Editing an antibody against Pcc1

The target is the transcription factor Pcc1 from Methanomicrobiales: MSSETSDVHEAVFRFMPDEPRLIYAAVLPELEDIGRSSASLSLDEDGCLTLSITGEDVPALRAALNTYLRLVMIAEEMQEVILP

We start from this antibody Fv, with its heavy chain (HC) and light chain (LC) each numbered sequentially: VH: QVQLVQSGGEVKKPGASVKVSCKASGYGFDILPISWVRQAPGQGLEWMGWIVILIGKSNYEQKFQGRVTMTTDTSTGTAYMELRSLTSDDTAVYYCARGLQVDGSPPIPGVLGVWGQGTTVTVSS VL: DIQLTQSPDSLAVSLGERATINCKSSQSLFHRIHKKNALAWYQQKPGQPPKLLIYWASTRASGVPDRFSGSGSGTDFTLTISSLQAEDVAVYYCQQALRYPLTFGGGTKVDIK

Backbone model:
Amino acid sequence: MSSETSDVHEAVFRFMPDEPRLIYAAVLPELEDIGRSSASLSLDEDGCLTLSITGEDVPALRAALNTYLRLVMIAEEMQEVILP
Amino acid sequence: QVQLVQSGGEVKKPGASVKVSCKASGYGFDILPISWVRQAPGQGLEWMGWIVILIGKSNYEQKFQGRVTMTTDTSTGTAYMELRSLTSDDTAVYYCARGLQVDGSPPIPGVLGVWGQGTTVTVSS
Amino acid sequence: DIQLTQSPDSLAVSLGERATINCKSSQSLFHRIHKKNALAWYQQKPGQPPKLLIYWASTRASGVPDRFSGSGSGTDFTLTISSLQAEDVAVYYCQQALRYPLTFGGGTKVDIK
């Protein structure tokens, strides 16, 4: 009936990268709801990023985790190349 | 308070290109996606793509792949949209718009909270 | 891609009467993390850019009068103007913000009867 509110396959990551604005700018537009999973990203005034991910089941959550954490890793590697 | 100020209107011939600028200012201007949306006379709204000023990363709607290039100048906070190989079907008002940021809430990049004034592009022979 | 269909195409309503605009999505707009529907409504007056009225299906943007309300969920959404004012003569668009490409409804022109 209201199973969407009872699906508890989620992960929340809080982290403080060296260049939080670059990570945020690179990752935010890549977050999409793709049916089996959802994600969101916020940046606070202290430079803390919060990445929230849900999946309808554990395999969906695991796939979303791999996708979005990989996006963060790529953005961090871009920091090392792009920034002076 | 975010502001988006666009370049002035242009008249072009078929086959030419047009480059429209959108100068962004205010908090978060460079890290949230700026969308380009066009509106042909008497018609609805058509999303063309987004660009993020800080990093120059962009994504284009499939219809415009190969004809559009979005770029940035981070030193001035300006986004650019260039549309090539113009036809009369490209006659429209071109808007830039930024995702919504509400204090105390996560931003909603796909909800277009701030709009530029629009740039009229007329393509005629 | 998510398609949005607005109805009616145009609407004439007497001053002070209720105007109702419908928007139907080809796919559910429910966002699992925010637990809200990613649908926005815009008002556009002649010669002006669109102005955001409603986001998350039912949340009024800052400065938008109380007579504007949004409702609906999943695939079916409604914008209601409870008591039409002269300044509400405009074209109204729905827009989904769940995934790219962003897509808009075809618009509904609201006039005074």

Every structure and binding outcome here is computed, and none is measured.

We begin with HC leucine 32 to valine, in CDR-H1, and predicted affinity stays about the same. Leu32 only grazes the target's Tyr24 and Leu28, and the shorter valine makes no lasting contact. Meanwhile, HC Pro106 and Pro107 settle against the target's Ser42 and Tyr24, with no net gain. The starting design remains our reference, the best so far and the one we edit next.

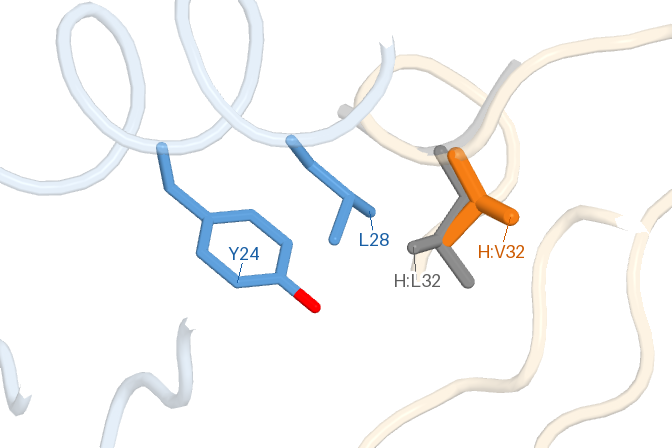
HC leucine 32 to valine beside the target's Tyr24 and Leu28, with the old side chain gray, the new one orange and target residues blue. Here and below, any dashes link polar atoms that lie close in one sampled model; the discussion ignores those that don't recur across predictions.

Now take HC aspartate 30 to tyrosine, HC lysine 57 to arginine and LC tyrosine 100 to asparagine together. The modelled interface deteriorates sharply, and no reliable pose emerges. In the reference, HC Asp30 forms a salt bridge with the target's Arg21, which tyrosine cannot replace. HC Lys57 pairs with Glu30 and hydrogen-bonds to the Ala26 backbone, while LC Tyr100 just brushes Pro29 and Glu32. The lost charge pair is a suspect, but we cannot separate the three edits.

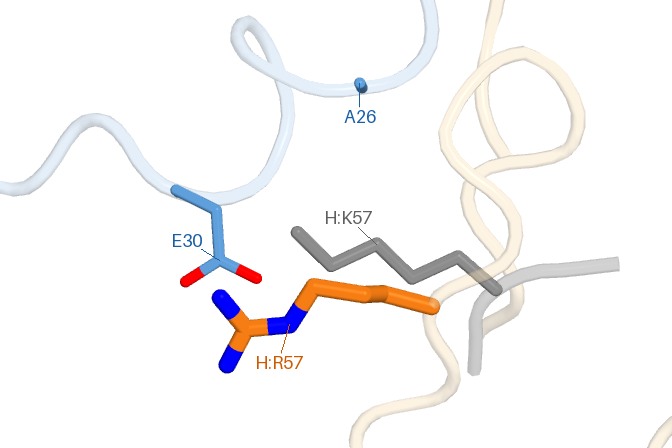
HC lysine 57 to arginine, overlaid on the earlier pose near the target's Ala26 and Glu30.

With HC valine 52 to glutamate, LC phenylalanine 30 to alanine and LC arginine 99 to tryptophan, predicted affinity falls steeply. Again the model cannot place the antibody with confidence. HC Val52 normally rests on the target's Ala25, LC Phe30 lies against Glu4, and LC Arg99 holds Asp33 by a salt bridge and a backbone hydrogen bond. Putting charge on a nonpolar contact, trimming a ring and removing an ion pair could each contribute.

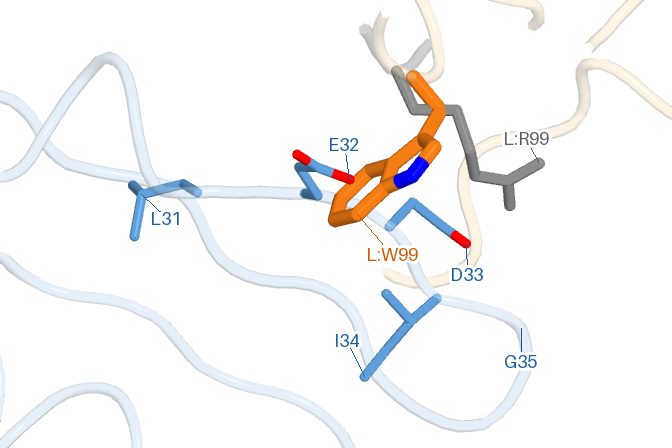
LC arginine 99 to tryptophan, overlaid on the earlier pose beside target residues Leu31 to Gly35.

Next comes HC leucine 54 to glutamine, in CDR-H2. The modelled interface deteriorates badly, leaving no trustworthy pose. Leu54 sits against Leu22 on the target's helix. Glutamine is similar in size, but its amide is costly to bury without hydrogen-bond partners, so this spot probably needs a hydrophobic side chain.

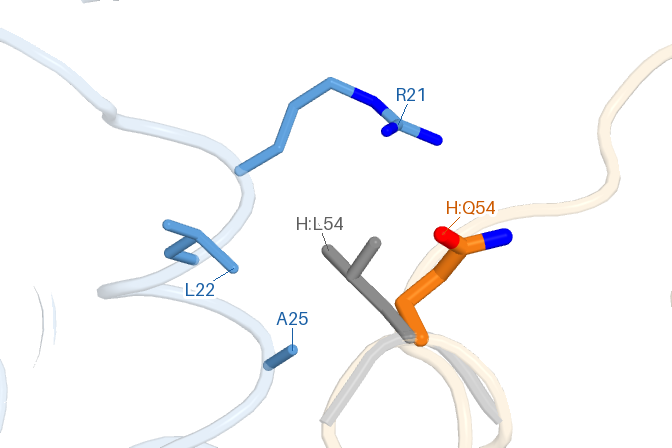
HC leucine 54 to glutamine, overlaid on the earlier pose near the target's Arg21, Leu22 and Ala25.

Change LC isoleucine 33 to valine, in CDR-L1, and predicted affinity rises sharply. Ile33 lies across the target's strands, touching Ser38, Ala39, Ser40, Ser52, Ile53 and Thr54. Valine, one carbon smaller, keeps all of these except Thr54. Now look at its neighbours: LC His31 comes to rest on Ser38 and hydrogen-bonds to the Ala39 backbone, and LC Arg32 meets Ser37. The smaller side chain may let the whole loop seat better. This design becomes the reference.

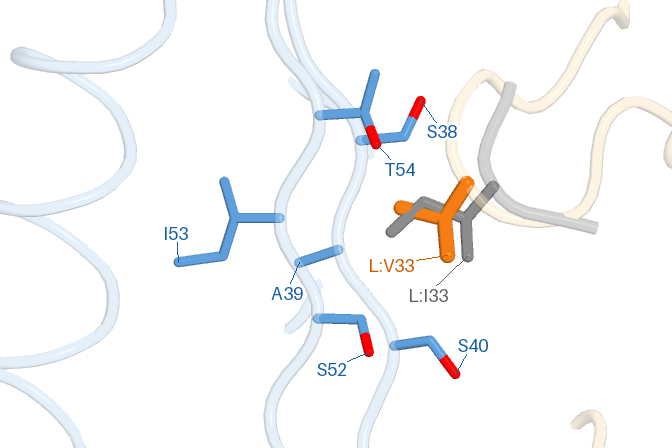
LC isoleucine 33 to valine against the target's Ser38 to Ser40 and Ser52 to Thr54.

In CDR-L3, LC arginine 99 to aspartate makes predicted affinity fall a long way. The salt bridge and hydrogen bond to the target's Asp33 give way to glancing contacts with Asp33, Ile34 and Arg36. We have put one negative charge beside another, and repulsion is a likely cause. The damage also spreads: LC His31 loses its hold on Ser38 and Ala39, and HC Lys57 loses its bond to Ala26.

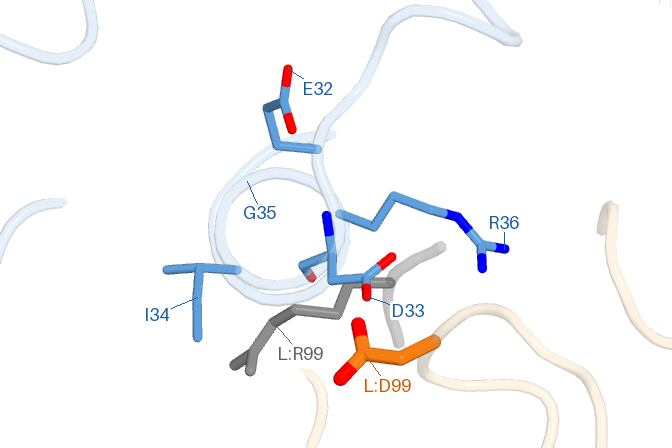
LC arginine 99 to aspartate beside target residues Glu32 to Arg36.

What about LC histidine 31 to alanine? The modelled interface deteriorates greatly. Alanine keeps neither the contact with the target's Ser38 nor the hydrogen bond to Ala39. Next door, LC Arg32 loses interactions with Arg36, Ser37 and Ser38. LC Val33 gains a backbone hydrogen bond to Ser38 and a contact with Thr54, but these do not compensate. The histidine seems to anchor the loop on the strand.

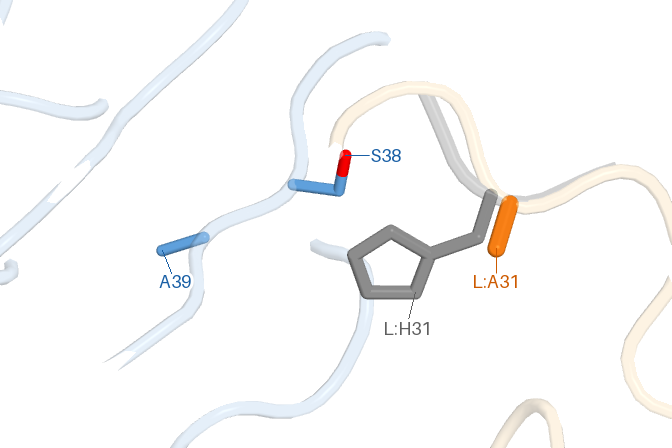
LC histidine 31 to alanine near the target's Ser38 and Ala39.

We then combine HC aspartate 30 to serine, HC isoleucine 55 to valine and LC lysine 35 to threonine. Predicted affinity falls heavily, with no dependable pose. Serine gives up the salt bridge to the target's Arg21, and valine offers less surface where HC Ile55 covers Ala25 and Ala26. LC Lys35 has no stable target contact to lose. The HC edits are the easier ones to suspect, though neither is isolated.

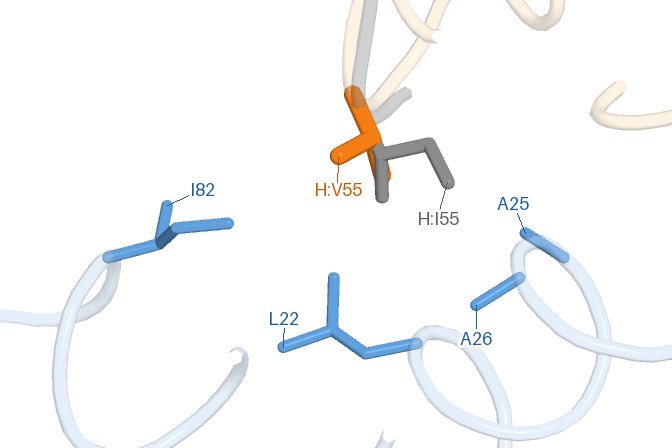
HC isoleucine 55 to valine, overlaid on the earlier pose near the target's Leu22, Ala25, Ala26 and Ile82.

Back in CDR-L1, we change LC arginine 32 to leucine, and the modelled interface improves. Arginine makes a salt bridge with the target's Glu56 and hydrogen bonds to the Gly35 and Arg36 backbones. Leucine gives these up, but still lies against Ser37, Ser38 and Thr54 and keeps the backbone hydrogen bond to Ser38. LC Val33 also reaches Thr54. Perhaps those polar contacts barely repaid the cost of desolvating and ordering an arginine, and a compact nonpolar group suits the strands better. We carry Leu32 forward in a new reference.

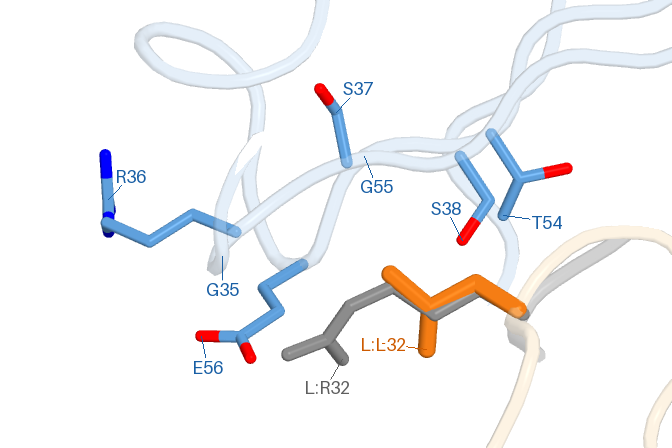
LC arginine 32 to leucine among the target's Gly35 to Ser38 and Thr54 to Glu56.

For HC aspartate 30 to lysine, LC histidine 31 to arginine and LC leucine 98 to threonine, predicted affinity falls sharply. No convincing pose remains. Lysine would set a positive charge beside the target's Arg21, arginine may not reproduce the histidine's fit at Ser38 and Ala39, and threonine shortens a side chain that leans on Asp33. Notice that HC Asp30 has been replaced three ways, each time in a much poorer design, but always alongside other edits.

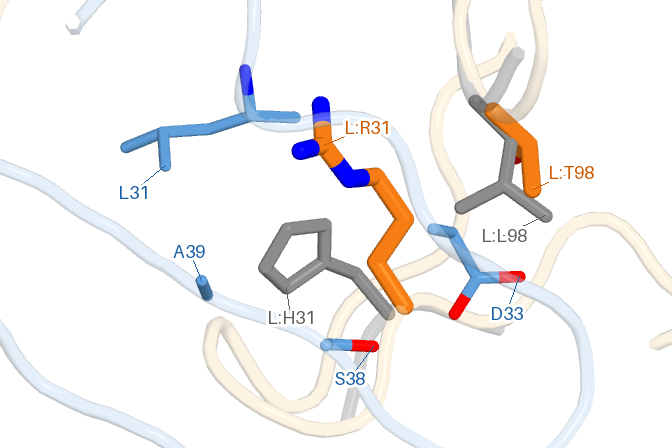
LC histidine 31 to arginine and LC leucine 98 to threonine, overlaid on the earlier pose near the target's Leu31, Asp33, Ser38 and Ala39.

Another design brings together HC proline 33 to arginine, LC leucine 98 to phenylalanine and LC arginine 99 to methionine. The modelled interface deteriorates severely, and the pose is uncertain. HC Pro33 nestles against the target's Pro29, where a long charged side chain may not fit. The LC edits add bulk and remove positive charge beside Asp33. Either site could be responsible.

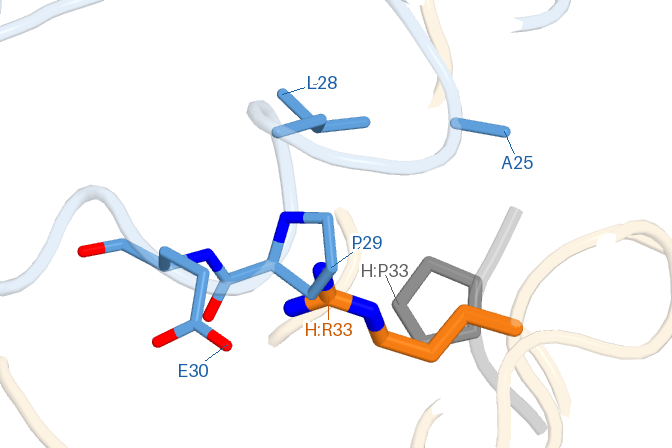
HC proline 33 to arginine, overlaid on the earlier pose near the target's Ala25, Leu28, Pro29 and Glu30.

On its own, HC lysine 57 to arginine leaves predicted affinity essentially unchanged. Arginine keeps the salt bridge to the target's Glu30, though it loses the close packing there and the hydrogen bond to Ala26. The salt bridge from LC Arg99 to Asp33 also disappears. Either positive residue seems to serve at HC 57, which points toward the other edits in the earlier combination. The reference stands.

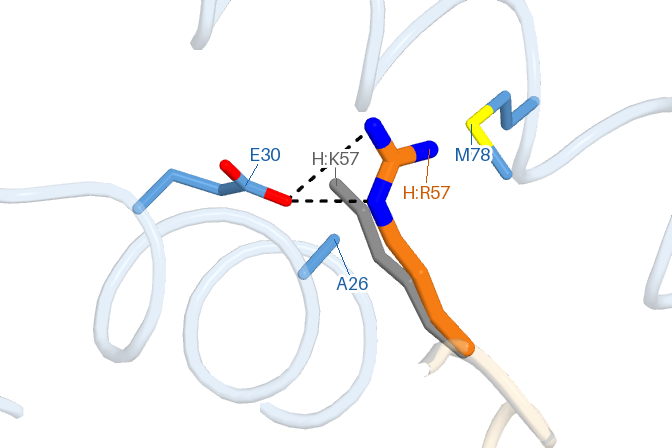
HC lysine 57 to arginine near the target's Ala26, Glu30 and Met78.

In CDR-H3, we try HC glycine 110 to arginine, and the modelled interface holds level. Glycine has no persistent contact, whereas arginine hydrogen-bonds to the backbone of the target's Leu31. HC Pro106 gains Ser42 and LC Leu32 gains Gly55, but LC Arg99 loses its salt bridge and LC Tyr100 leaves Glu32. Gains and losses appear to cancel, and the edit is not kept.

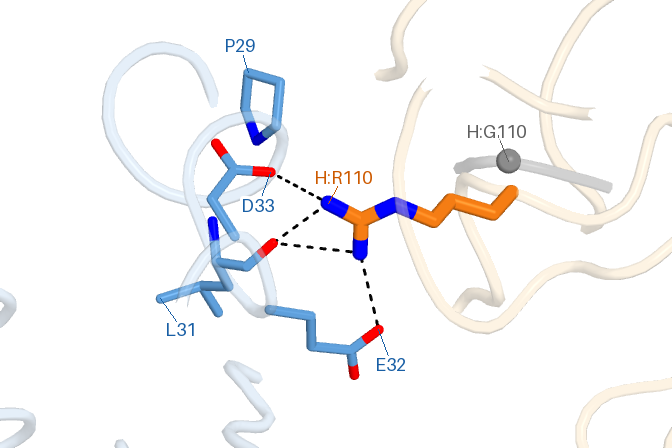
HC glycine 110 to arginine near the target's Pro29, Leu31, Glu32 and Asp33.

With LC histidine 34 to glutamate, predicted affinity hardly moves. Both side chains hydrogen-bond to the target's Ser40, although LC residues 33 and 34 no longer press against that serine. A hydroxyl can partner with either group, which may explain the tolerance. The reference keeps its histidine.

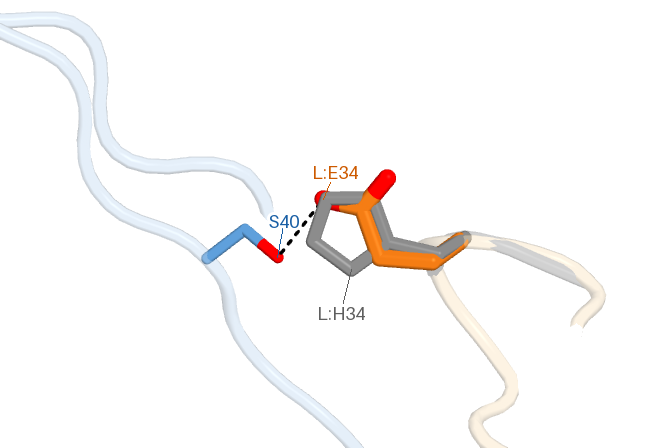
LC histidine 34 to glutamate beside the target's Ser40.

Changing LC leucine 98 to lysine makes no clear difference to the modelled interface. Lysine still leans on the target's Asp33 and adds a salt bridge to it. However, LC Arg99 loses its own bridge and gains a hydrogen bond to the Gly35 backbone. Asp33 seems simply to swap partners. New contacts from HC Val52 to Pro29 and LC Leu32 to Gly55 do not tip the balance, so we keep Leu98.

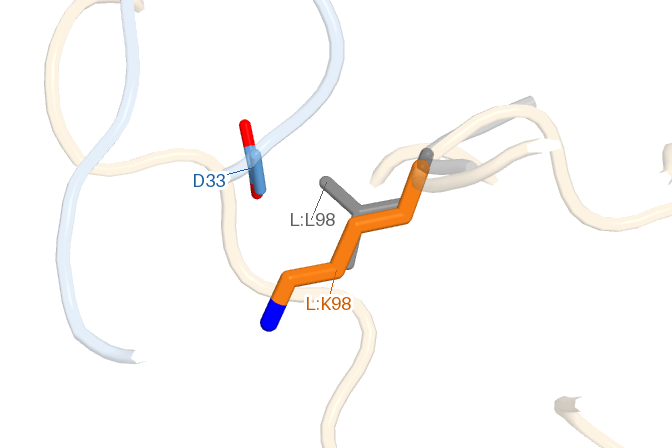
LC leucine 98 to lysine beside the target's Asp33.

Now combine HC isoleucine 34 to leucine, HC lysine 57 to arginine and HC proline 107 to valine. Predicted affinity rises, and this becomes the reference. Residue 34 makes no sustained target contact before or after. Arg57 again keeps only the salt bridge to the target's Glu30, and Val107 gives up the proline's contact with Tyr24. The contacts do not explain the gain. Since Arg57 alone was neutral, the other edits probably matter, perhaps through loop shape, but we cannot credit either individually.

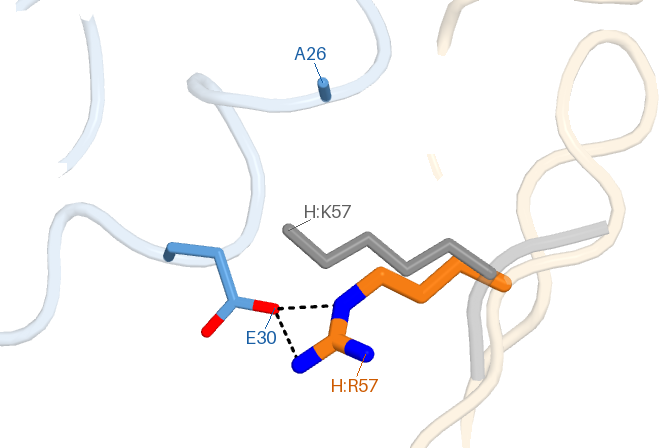
HC lysine 57 to arginine near the target's Ala26 and Glu30.

That design is the best overall, with a confidently modelled interface and predicted affinity far above the start. It carries LC Val33 and Leu32, together with HC Leu34, Arg57 and Val107: VH: QVQLVQSGGEVKKPGASVKVSCKASGYGFDILPLSWVRQAPGQGLEWMGWIVILIGRSNYEQKFQGRVTMTTDTSTGTAYMELRSLTSDDTAVYYCARGLQVDGSPVIPGVLGVWGQGTTVTVSS VL: DIQLTQSPDSLAVSLGERATINCKSSQSLFHLVHKKNALAWYQQKPGQPPKLLIYWASTRASGVPDRFSGSGSGTDFTLTISSLQAEDVAVYYCQQALRYPLTFGGGTKVDIK

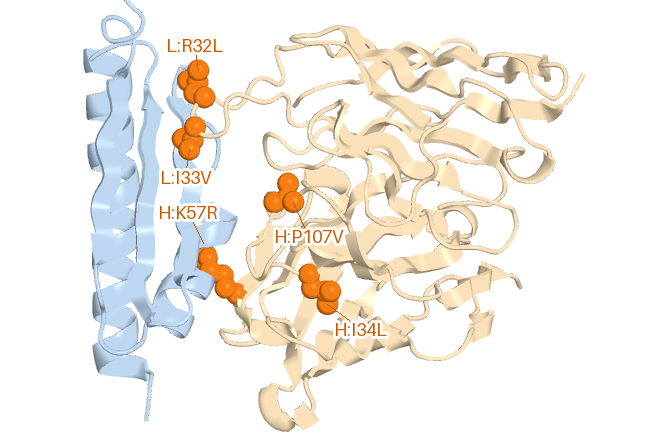
The final complex, with the target pale blue, the antibody pale orange and side chains that differ from the start as orange spheres.

So what does Pcc1 want from a binder? On its helix, from Arg21 to Pro29, the predictions favor nonpolar cover from HC Ile31, Leu32, Pro33, Trp50, Val52, Leu54, Ile55 and Pro109, with the clearest evidence for Leu54. Complementary charges flank this patch: lysine or arginine at HC 57 for the target's Glu30 and, less certainly, aspartate at HC 30 for Arg21.

On the target's strands, the predictions favor histidine at LC 31 to bond with the Ala39 backbone, followed by compact hydrophobic side chains, leucine at 32 and valine at 33. LC 34 accepts histidine or glutamate. Near the target's Asp33 they favor keeping LC Arg99, although its salt bridge can come and go at little predicted cost.

They argue against a polar amide at HC 54, trimming LC His31 to alanine, and an acid at LC 99. Nor do they reward polar contacts for their own sake: a new hydrogen bond or salt bridge can merely displace another, while a smaller side chain that fits can raise predicted affinity.